The target is a peptidase A2 domain-containing protein from Acidobacteriota, possibly a single domain of it.

Target sequence: MAHTFSFRIKHDYDTTKTGITIPVELTDGSNVVQIDAKLDTGASFCIFERAYGEMLGLNVEGGAQALVSTANSTFQAFGHWLTMTALGFQFDVMVYFAADENIRRSVLGRRGFIDQLRLCLIEHDGELYVSKYDDE

Starting nanobody, numbered sequentially along the chain: QVQLQESGGGLVQAGGSLRLSCAGSGRTDGISQVAWFRQAPGKEREFVSSIYLDDGLTVYRDSVKGRFTIARDNAANAVYLQMNSLKPEDTAVYYCAASSIYSGKLYWGQGTQVTVSS

Backbone model:
């Protein structure tokens, strides 16, 4: 019994890098930052380093306070509602910035990225296939 | 194609309580998160609270944490915001917003006025 899926976008990534890197753009409507983020199925949210929030001109602590987890750590972060562009898709989404400036991880997690997509990962070939959740 | 309707706003004395409701209609099956924002005259719209609809996780703006509670109505496509210990600085138009996994867009209601008198 086979299952067949179709995808609209193919993203080629460099298998020699640590992690599966996806270029991301964040904007609050006035300022823009470009981020190389890593796909992380173990992260509950999209979480970015504090410096990117500061580059957008945000009052980081003025966001929604949360304790967030990635695959190997838990830390305080602040949620801000922004527009995120990745892989040709645009998302109005809450993203989180780490409170501690020494957290040097930027990840695309389950809420706000993975949960809006259908994904197929072929690591051997460095291929990530993507469609919006309801795109056939 | 999600339509949101807020209700429950009004005039209340400081220290009092109000309950806001956000009812959804149309294509609501793809809503992943519902949020409340507020905007006071002459100020920018600011985040107040949100709830993730898959597991009920709630997040709050620091200034309302402990006073406001966001929750999902078990029987309806509705989310409410219980506002206790209201202060004059809570006076604002409160907007409900919903995030859809289908569009990636945030959909907004029309707003409901909350006025807290001293």
């Amino acid at each position: 019994m086979a299952h067949t899926f179709s995808f609209r976008i193919k993203h080629d990534y460099d298998t020699t890098k640590t992690g599966i890197t996806i270029p991301v753009e964040l904007t609050d409507g006035s300022n823009v930052v470009q981020i190389d983020a890593k796909l992380d199925t173990g992260a509950s949210f999209c979480i970015f380093e504090r410096a990117y929030g500061e580059m957008l001109g945000l009052n980081v602590e003025g966001g929604a306070q949360a304790l967030v987890s990635t695959a190997n750590s838990t830390f305080q972060a602040f949620g801000h509602w922004l527009t995120m562009t990745a892989l040709g898709f645009q998302f109005d989404v809450m993203v989180y910035f780490a409170a501690d400036e020494n957290i040097r991880r930027s990840v695309l997690g389950r809420r706000g990225f993975i949960d809006q997509l259908r994904l197929c990962l072929i690591e051997h070939d460095g291929e990530l296939y993507v469609s919006k959740y309801d795109d056939e | 194609q999600v339509q949101l309707q807020e209700s429950g706003g009004g005039l209340v004395q400081a220290g009092g309580s109000l309950r806001l409701s956000c009812a959804g209609s149309g294509r609501t099956d793809g809503i992943s998160q519902v949020a409340w924002f507020r905007q006071a005259p002459g100020k920018e719209r600011e985040f107040v609270s949100s709830i993730y609809l898959d597991d009920g996780l709630t997040v709050y703006r620091d200034s309302v944490k402990g006073r406001f509670t966001i929750a999902r109505d078990n029987a309806a496509n509705a989310v409410y915001l219980q506002m206790n210990s209201l202060k004059p600085e809570d006076t604002a138009v409160y907007y409900c917003a919903a995030s859809s996994i289908y569009s990636g867009k945030l959909y907004w209601g029309q707003g409901t006025q909350v006025t807290v008198s001293s």

Every structure described here, and every gain, loss or tie in binding, is computed rather than measured.

## Round 1

Problem: What does R27P/S50R/Y52F, spanning CDR1 and CDR2, do to the starting nanobody?

Solution: Computed binding goes down sharply, and the model finds no reliable placement for the variant. In the parent sequence, binder R27 forms a salt bridge with target D134, and binder S50 grazes target M94. Binder Y52 lies against target F45 and R111 and hydrogen-bonds to target Y96. Proline removes a charge, arginine adds bulk, and phenylalanine lacks the hydroxyl, so any of the three could be responsible.

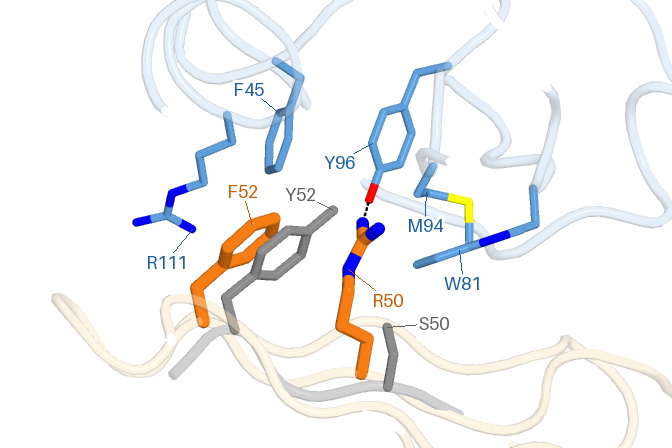
Y52F and S50R near target F45, W81, M94, Y96 and R111, with old side chains in gray, new ones in orange and target residues in blue. In every panel, a dashed line is a polar contact in that particular model; some don't hold up in repeat predictions, and the text doesn't count them.

## Round 2

Problem: How does the starting sequence respond to Y52Q/Y102F/L106S, in CDR2 and CDR3?

Solution: The variant ranks far worse, and its binding mode is uncertain. Glutamine removes the ring that binder Y52 sets against target F45 and R111. Serine is probably too small and polar to cover target W81 as binder L106 does. Phenylalanine retains the ring with which binder Y102 meets target Y133 and D134 and looks the mildest change, though the effects cannot be separated.

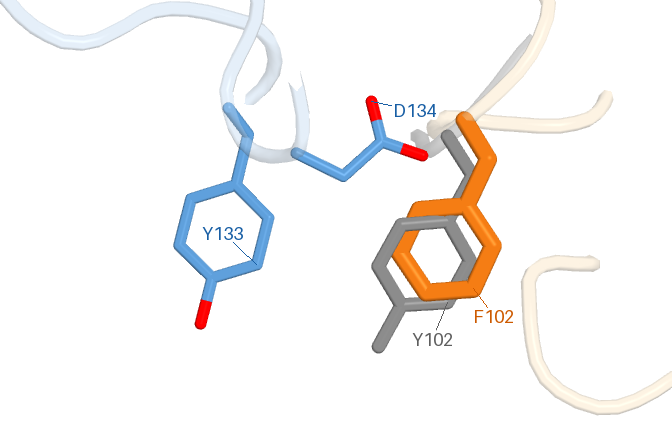
Y102F beside target Y133 and D134.

## Round 3

Problem: What happens with Y52K alone, in CDR2?

Solution: This substitution is predicted to diminish binding greatly, leaving no trustworthy model of the complex. A flexible lysine is probably a poor replacement for the flat ring against target F45 and the hydroxyl that bonds to target Y96. It would also bring a positive charge near target R111.

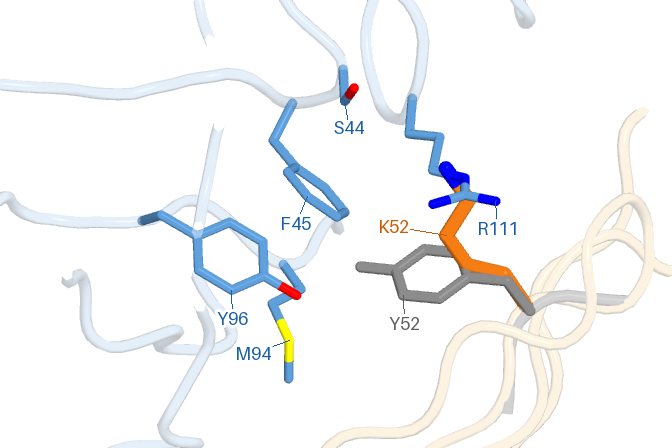
Y52K laid onto the parent's pose, with target F45, M94, Y96 and R111.

## Round 4

Problem: How does Q33I/D55Q/Y102W, one substitution in each CDR, compare with the parent sequence?

Solution: It is expected to reduce affinity severely, and the variant cannot be positioned with confidence. Binder Q33 rests on target W81, and isoleucine puts a branched, nonpolar group there. Glutamine lacks the charge behind the salt bridge from binder D55 to target R111. Tryptophan needs more room than binder Y102 beside target Y133 and D134. Which change matters most is unresolved.

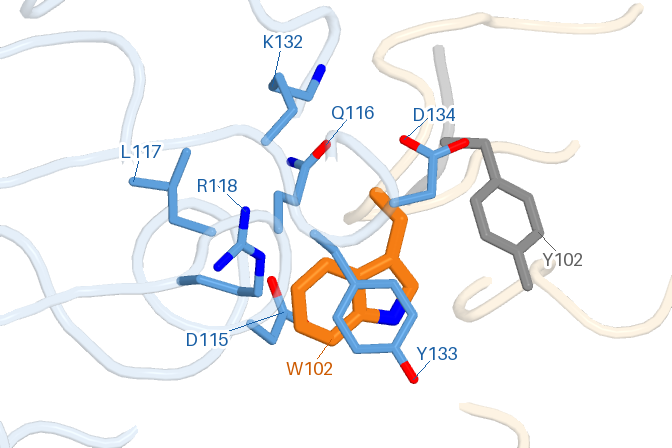
Y102W superimposed on the parent's pose, near target Q116, K132, Y133 and D134.

## Round 5

Problem: What is the effect of S99G, in CDR3?

Solution: The modelled interaction gets much weaker, with no dependable pose. Binder S99 sits against target W81. Glycine removes that small side chain and frees the backbone, so the loss may reflect both a gap at the tryptophan and a looser CDR3.

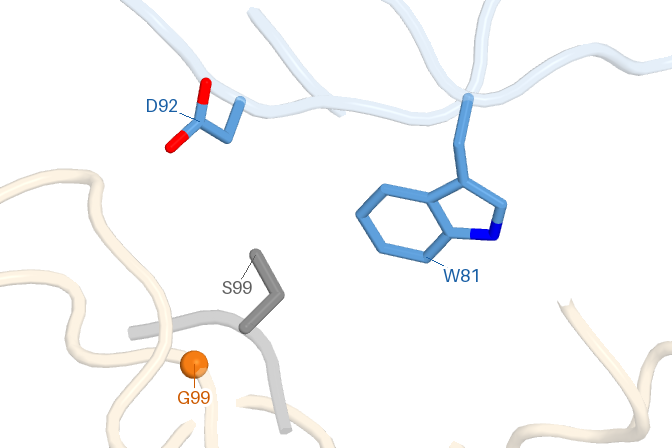
S99G beside target W81 and D92.

## Round 6

Problem: Where does Y52I/L106F, in CDR2 and CDR3, rank?

Solution: It ranks far below the parent, again without a convincing bound structure. Isoleucine at binder position 52 is hydrophobic, but offers neither a ring for target F45 nor a hydroxyl for target Y96. Phenylalanine at binder position 106 could in principle stack on target W81, but may not fit the space leucine occupies. The starting sequence remains the parent.

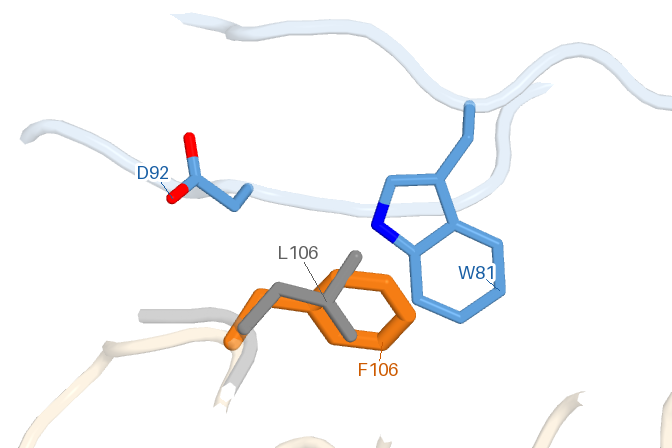
L106F overlaid on the parent's pose, next to target W81 and D92.

## Round 7

Problem: What does S32G/Y102R, in CDR1 and CDR3, change?

Solution: Computed binding stays about the same. Binder R102 keeps the tyrosine's contacts with target Y133 and D134 and adds a salt bridge to D134, a natural pairing of opposite charges. Binder G32 loses the serine's faint touch on target D115. The substitutions may offset each other, or both may matter little. The pair is not carried forward.

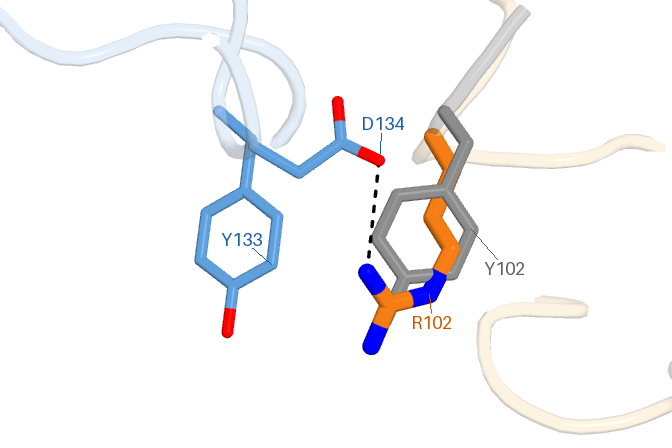
Y102R with target Y133 and D134.

## Round 8

Problem: How does L53F/Y102R, in CDR2 and CDR3, fare?

Solution: The pair is expected to enhance affinity, and it becomes the new parent sequence. Binder R102 again forms a salt bridge with target D134, though here it does not rest on target Y133. Binder position 53 has no lasting target contact as either leucine or phenylalanine. The salt bridge may help, but it also appears in the neutral round 7, so the contacts do not fully explain the gain.

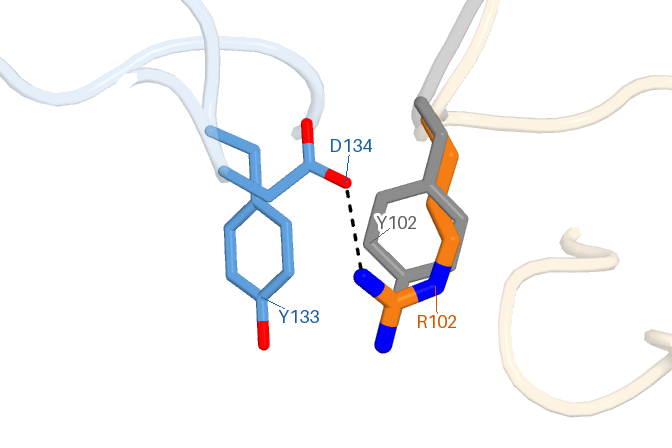
Y102R shown against target Y133 and D134.

## Round 9

Problem: What follows from adding L57E/S100D, in CDR2 and CDR3, to the new parent?

Solution: Predicted binding drops steeply. Binder L57 lies against target F45, and glutamate trades that hydrophobic contact for a salt bridge with target R111. Binder D100, like the serine before it, only brushes target Q116. Binder D54 and D55 already pair with R111 in the starting design, so a third acid may add little while leaving F45 uncovered. The aspartate could also carry a cost.

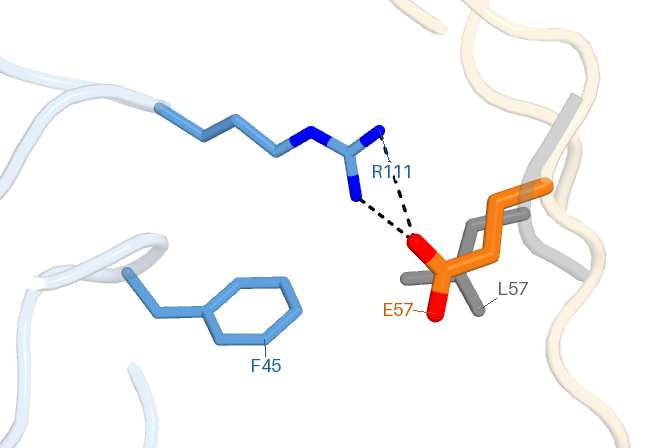
L57E near target F45 and R111.

## Round 10

Problem: What is the result of L57I/S103D, in the same two loops?

Solution: The variant ranks much worse, and the model cannot settle on how it binds. Isoleucine branches closer to the backbone than binder L57 and may fit target F45 less well. Binder S103 is in marginal contact with target K132, so an aspartate might attract that lysine, but any such benefit does not show in this pair.

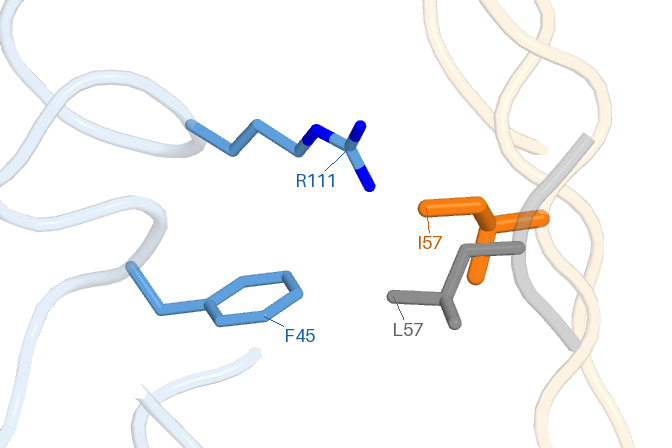
L57I alongside target F45 and R111.

## Round 11

Problem: How does CDR3 respond to S103T/L106I?

Solution: The modelled interaction gets far weaker. Binder T103 still just reaches target K132, and binder I106 keeps the contact with target W81 while adding one with target D92. Elsewhere, binder Y60 loses its backbone hydrogen bond to target Q65, and binder I101 loses contact with target D115 and Y133. Both new side chains branch near the backbone, which may reshape CDR3 and shift the whole nanobody.

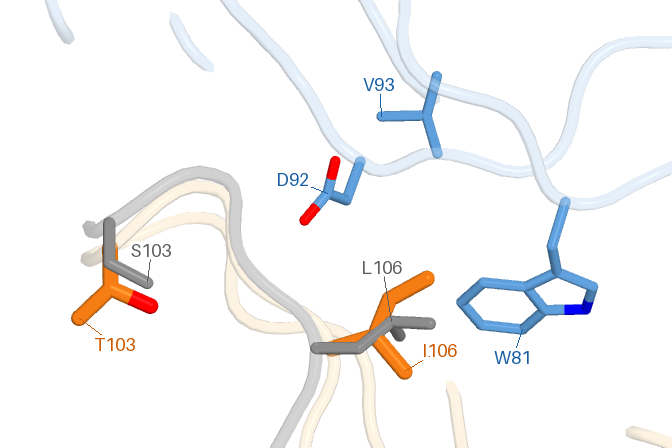
L106I and S103T with target W81, D92 and V93.

## Round 12

Problem: What does L57W do by itself in CDR2?

Solution: Computed binding goes down. Binder W57 touches both target F45 and R111, whereas the parent's leucine touches only F45. However, binder Y52 loses its hydrogen bond to target Y96, binder Y60 its backbone bond to target Q65, and binder S99 its contact with target W81. The larger ring appears to gain local contact by unseating other parts of the interface.

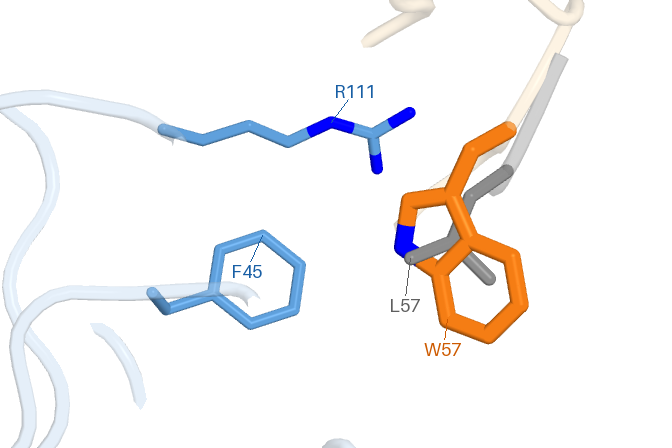
L57W next to target F45 and R111.

## Round 13

Problem: How does the parent sequence take Y52E, in CDR2?

Solution: The substitution is expected to reduce affinity greatly, and no credible pose emerges. Glutamate could complement target R111, but it gives up the tyrosine's ring against target F45 and probably its bond to target Y96. Since lysine also ranks far worse here, the position seems to depend on tyrosine's shape and hydroxyl, which neither charge replaces.

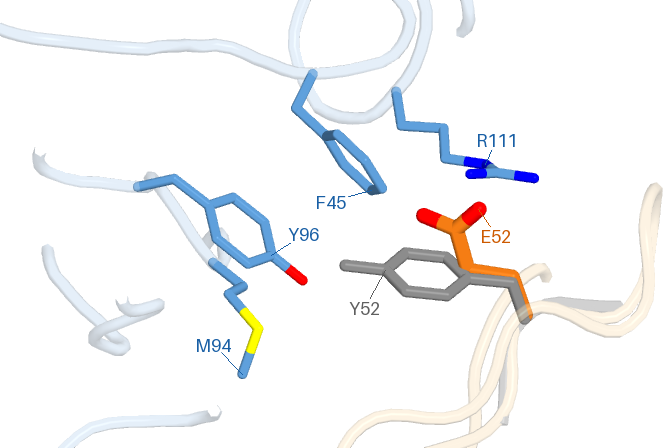
Y52E placed on the parent's pose, with target F45, M94, Y96 and R111.

## Round 14

Problem: What is the effect of T58A, also in CDR2?

Solution: It is predicted to boost binding and joins L53F/Y102R in the parent sequence. Neither threonine nor alanine at binder position 58 makes sustained contact with the target, so the contacts offer no explanation. An indirect effect on the neighboring binder residues L57 and V59 is possible.

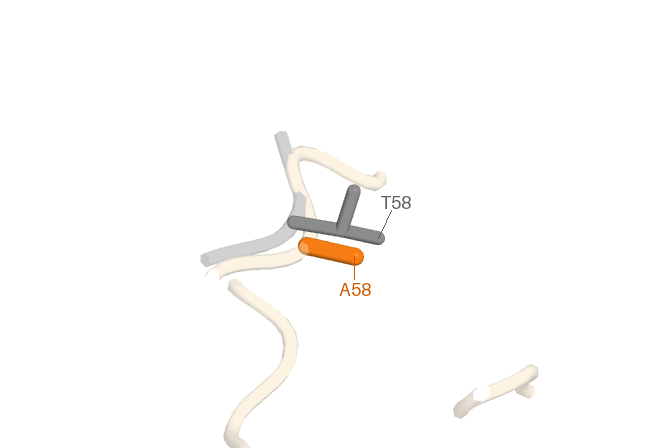
T58A, with no target residue close enough to be drawn.

## Round 15

Problem: What does R27E/S50G/S99H, spread over all three CDRs, do?

Solution: The modelled interaction gets stronger, and all three substitutions are kept. Binder H99 retains the serine's contact with target W81, extends to target D92 and Q116, and hydrogen-bonds to both Q116 and the D92 backbone. Histidine suits this mixed site because its ring offers a flat face and two polar nitrogens. Binder Q33 also gains a hydrogen bond to target W81, and binder R102 regains contact with target Y133.

Binder R27 no longer engages the target steadily in this parent, nor does E27, while binder G50 gives up a slight contact with target M94. S99H is the likeliest source of the gain, but it is not tested alone.

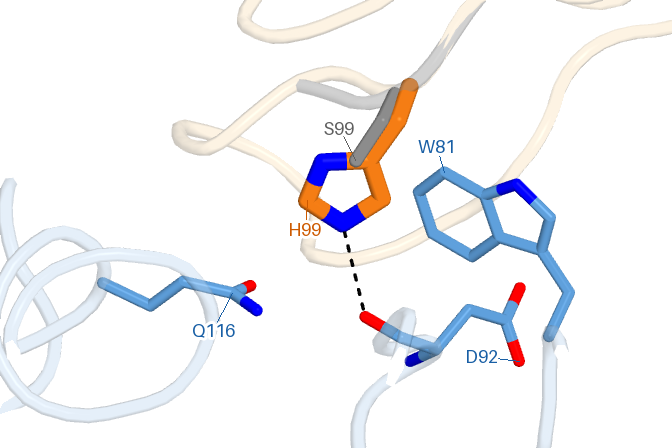
S99H among target W81, D92 and Q116.

## What the predictions favor

The best design carries R27E/S50G/L53F/T58A/S99H/Y102R. It ranks far better than the start, and its interface is predicted with confidence.

Final sequence: QVQLQESGGGLVQAGGSLRLSCAGSGETDGISQVAWFRQAPGKEREFVSGIYFDDGLAVYRDSVKGRFTIARDNAANAVYLQMNSLKPEDTAVYYCAAHSIRSGKLYWGQGTQVTVSS

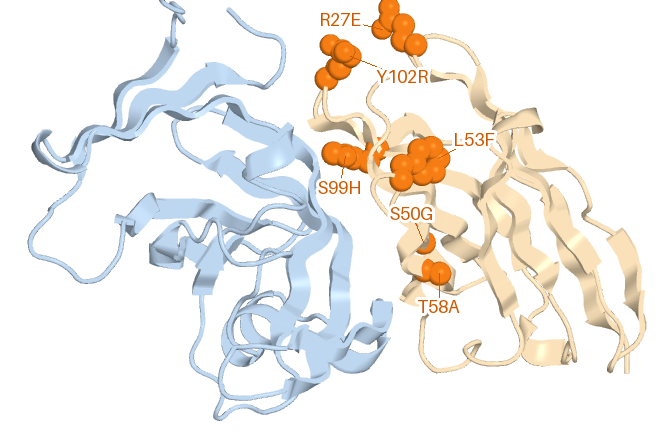
The whole final complex, with the target in pale blue, the binder in pale orange and side chains that differ from the start as orange spheres.

The predictions favor surrounding target W81, on its strand, with binder Q33, F37, H99 and L106. Position 99 appears to need a side chain, with histidine adding hydrogen bonds. Leucine is the safest choice at 106, although its replacements come only in combinations.

At the target's F45 and R111 loops, they favor binder Y52, whose hydroxyl reaches target Y96, leucine at 57, and the acids D54 and D55 paired with R111. Binder R102 supplies a positive charge for target D134, while binder I101 lies against target Q116 and Y133. Hydrophobic binder F47 and V59 cover target A64, with F47 also meeting M94. Backbone hydrogen bonds from binder Y60 to target Q65 and from binder G104 to target D92 fasten the strands.

The predictions argue against replacing binder Y52, shrinking position 99 to glycine, or putting tryptophan at 57. They also suggest caution with any new contact or salt bridge that comes at the cost of existing packing and hydrogen bonds.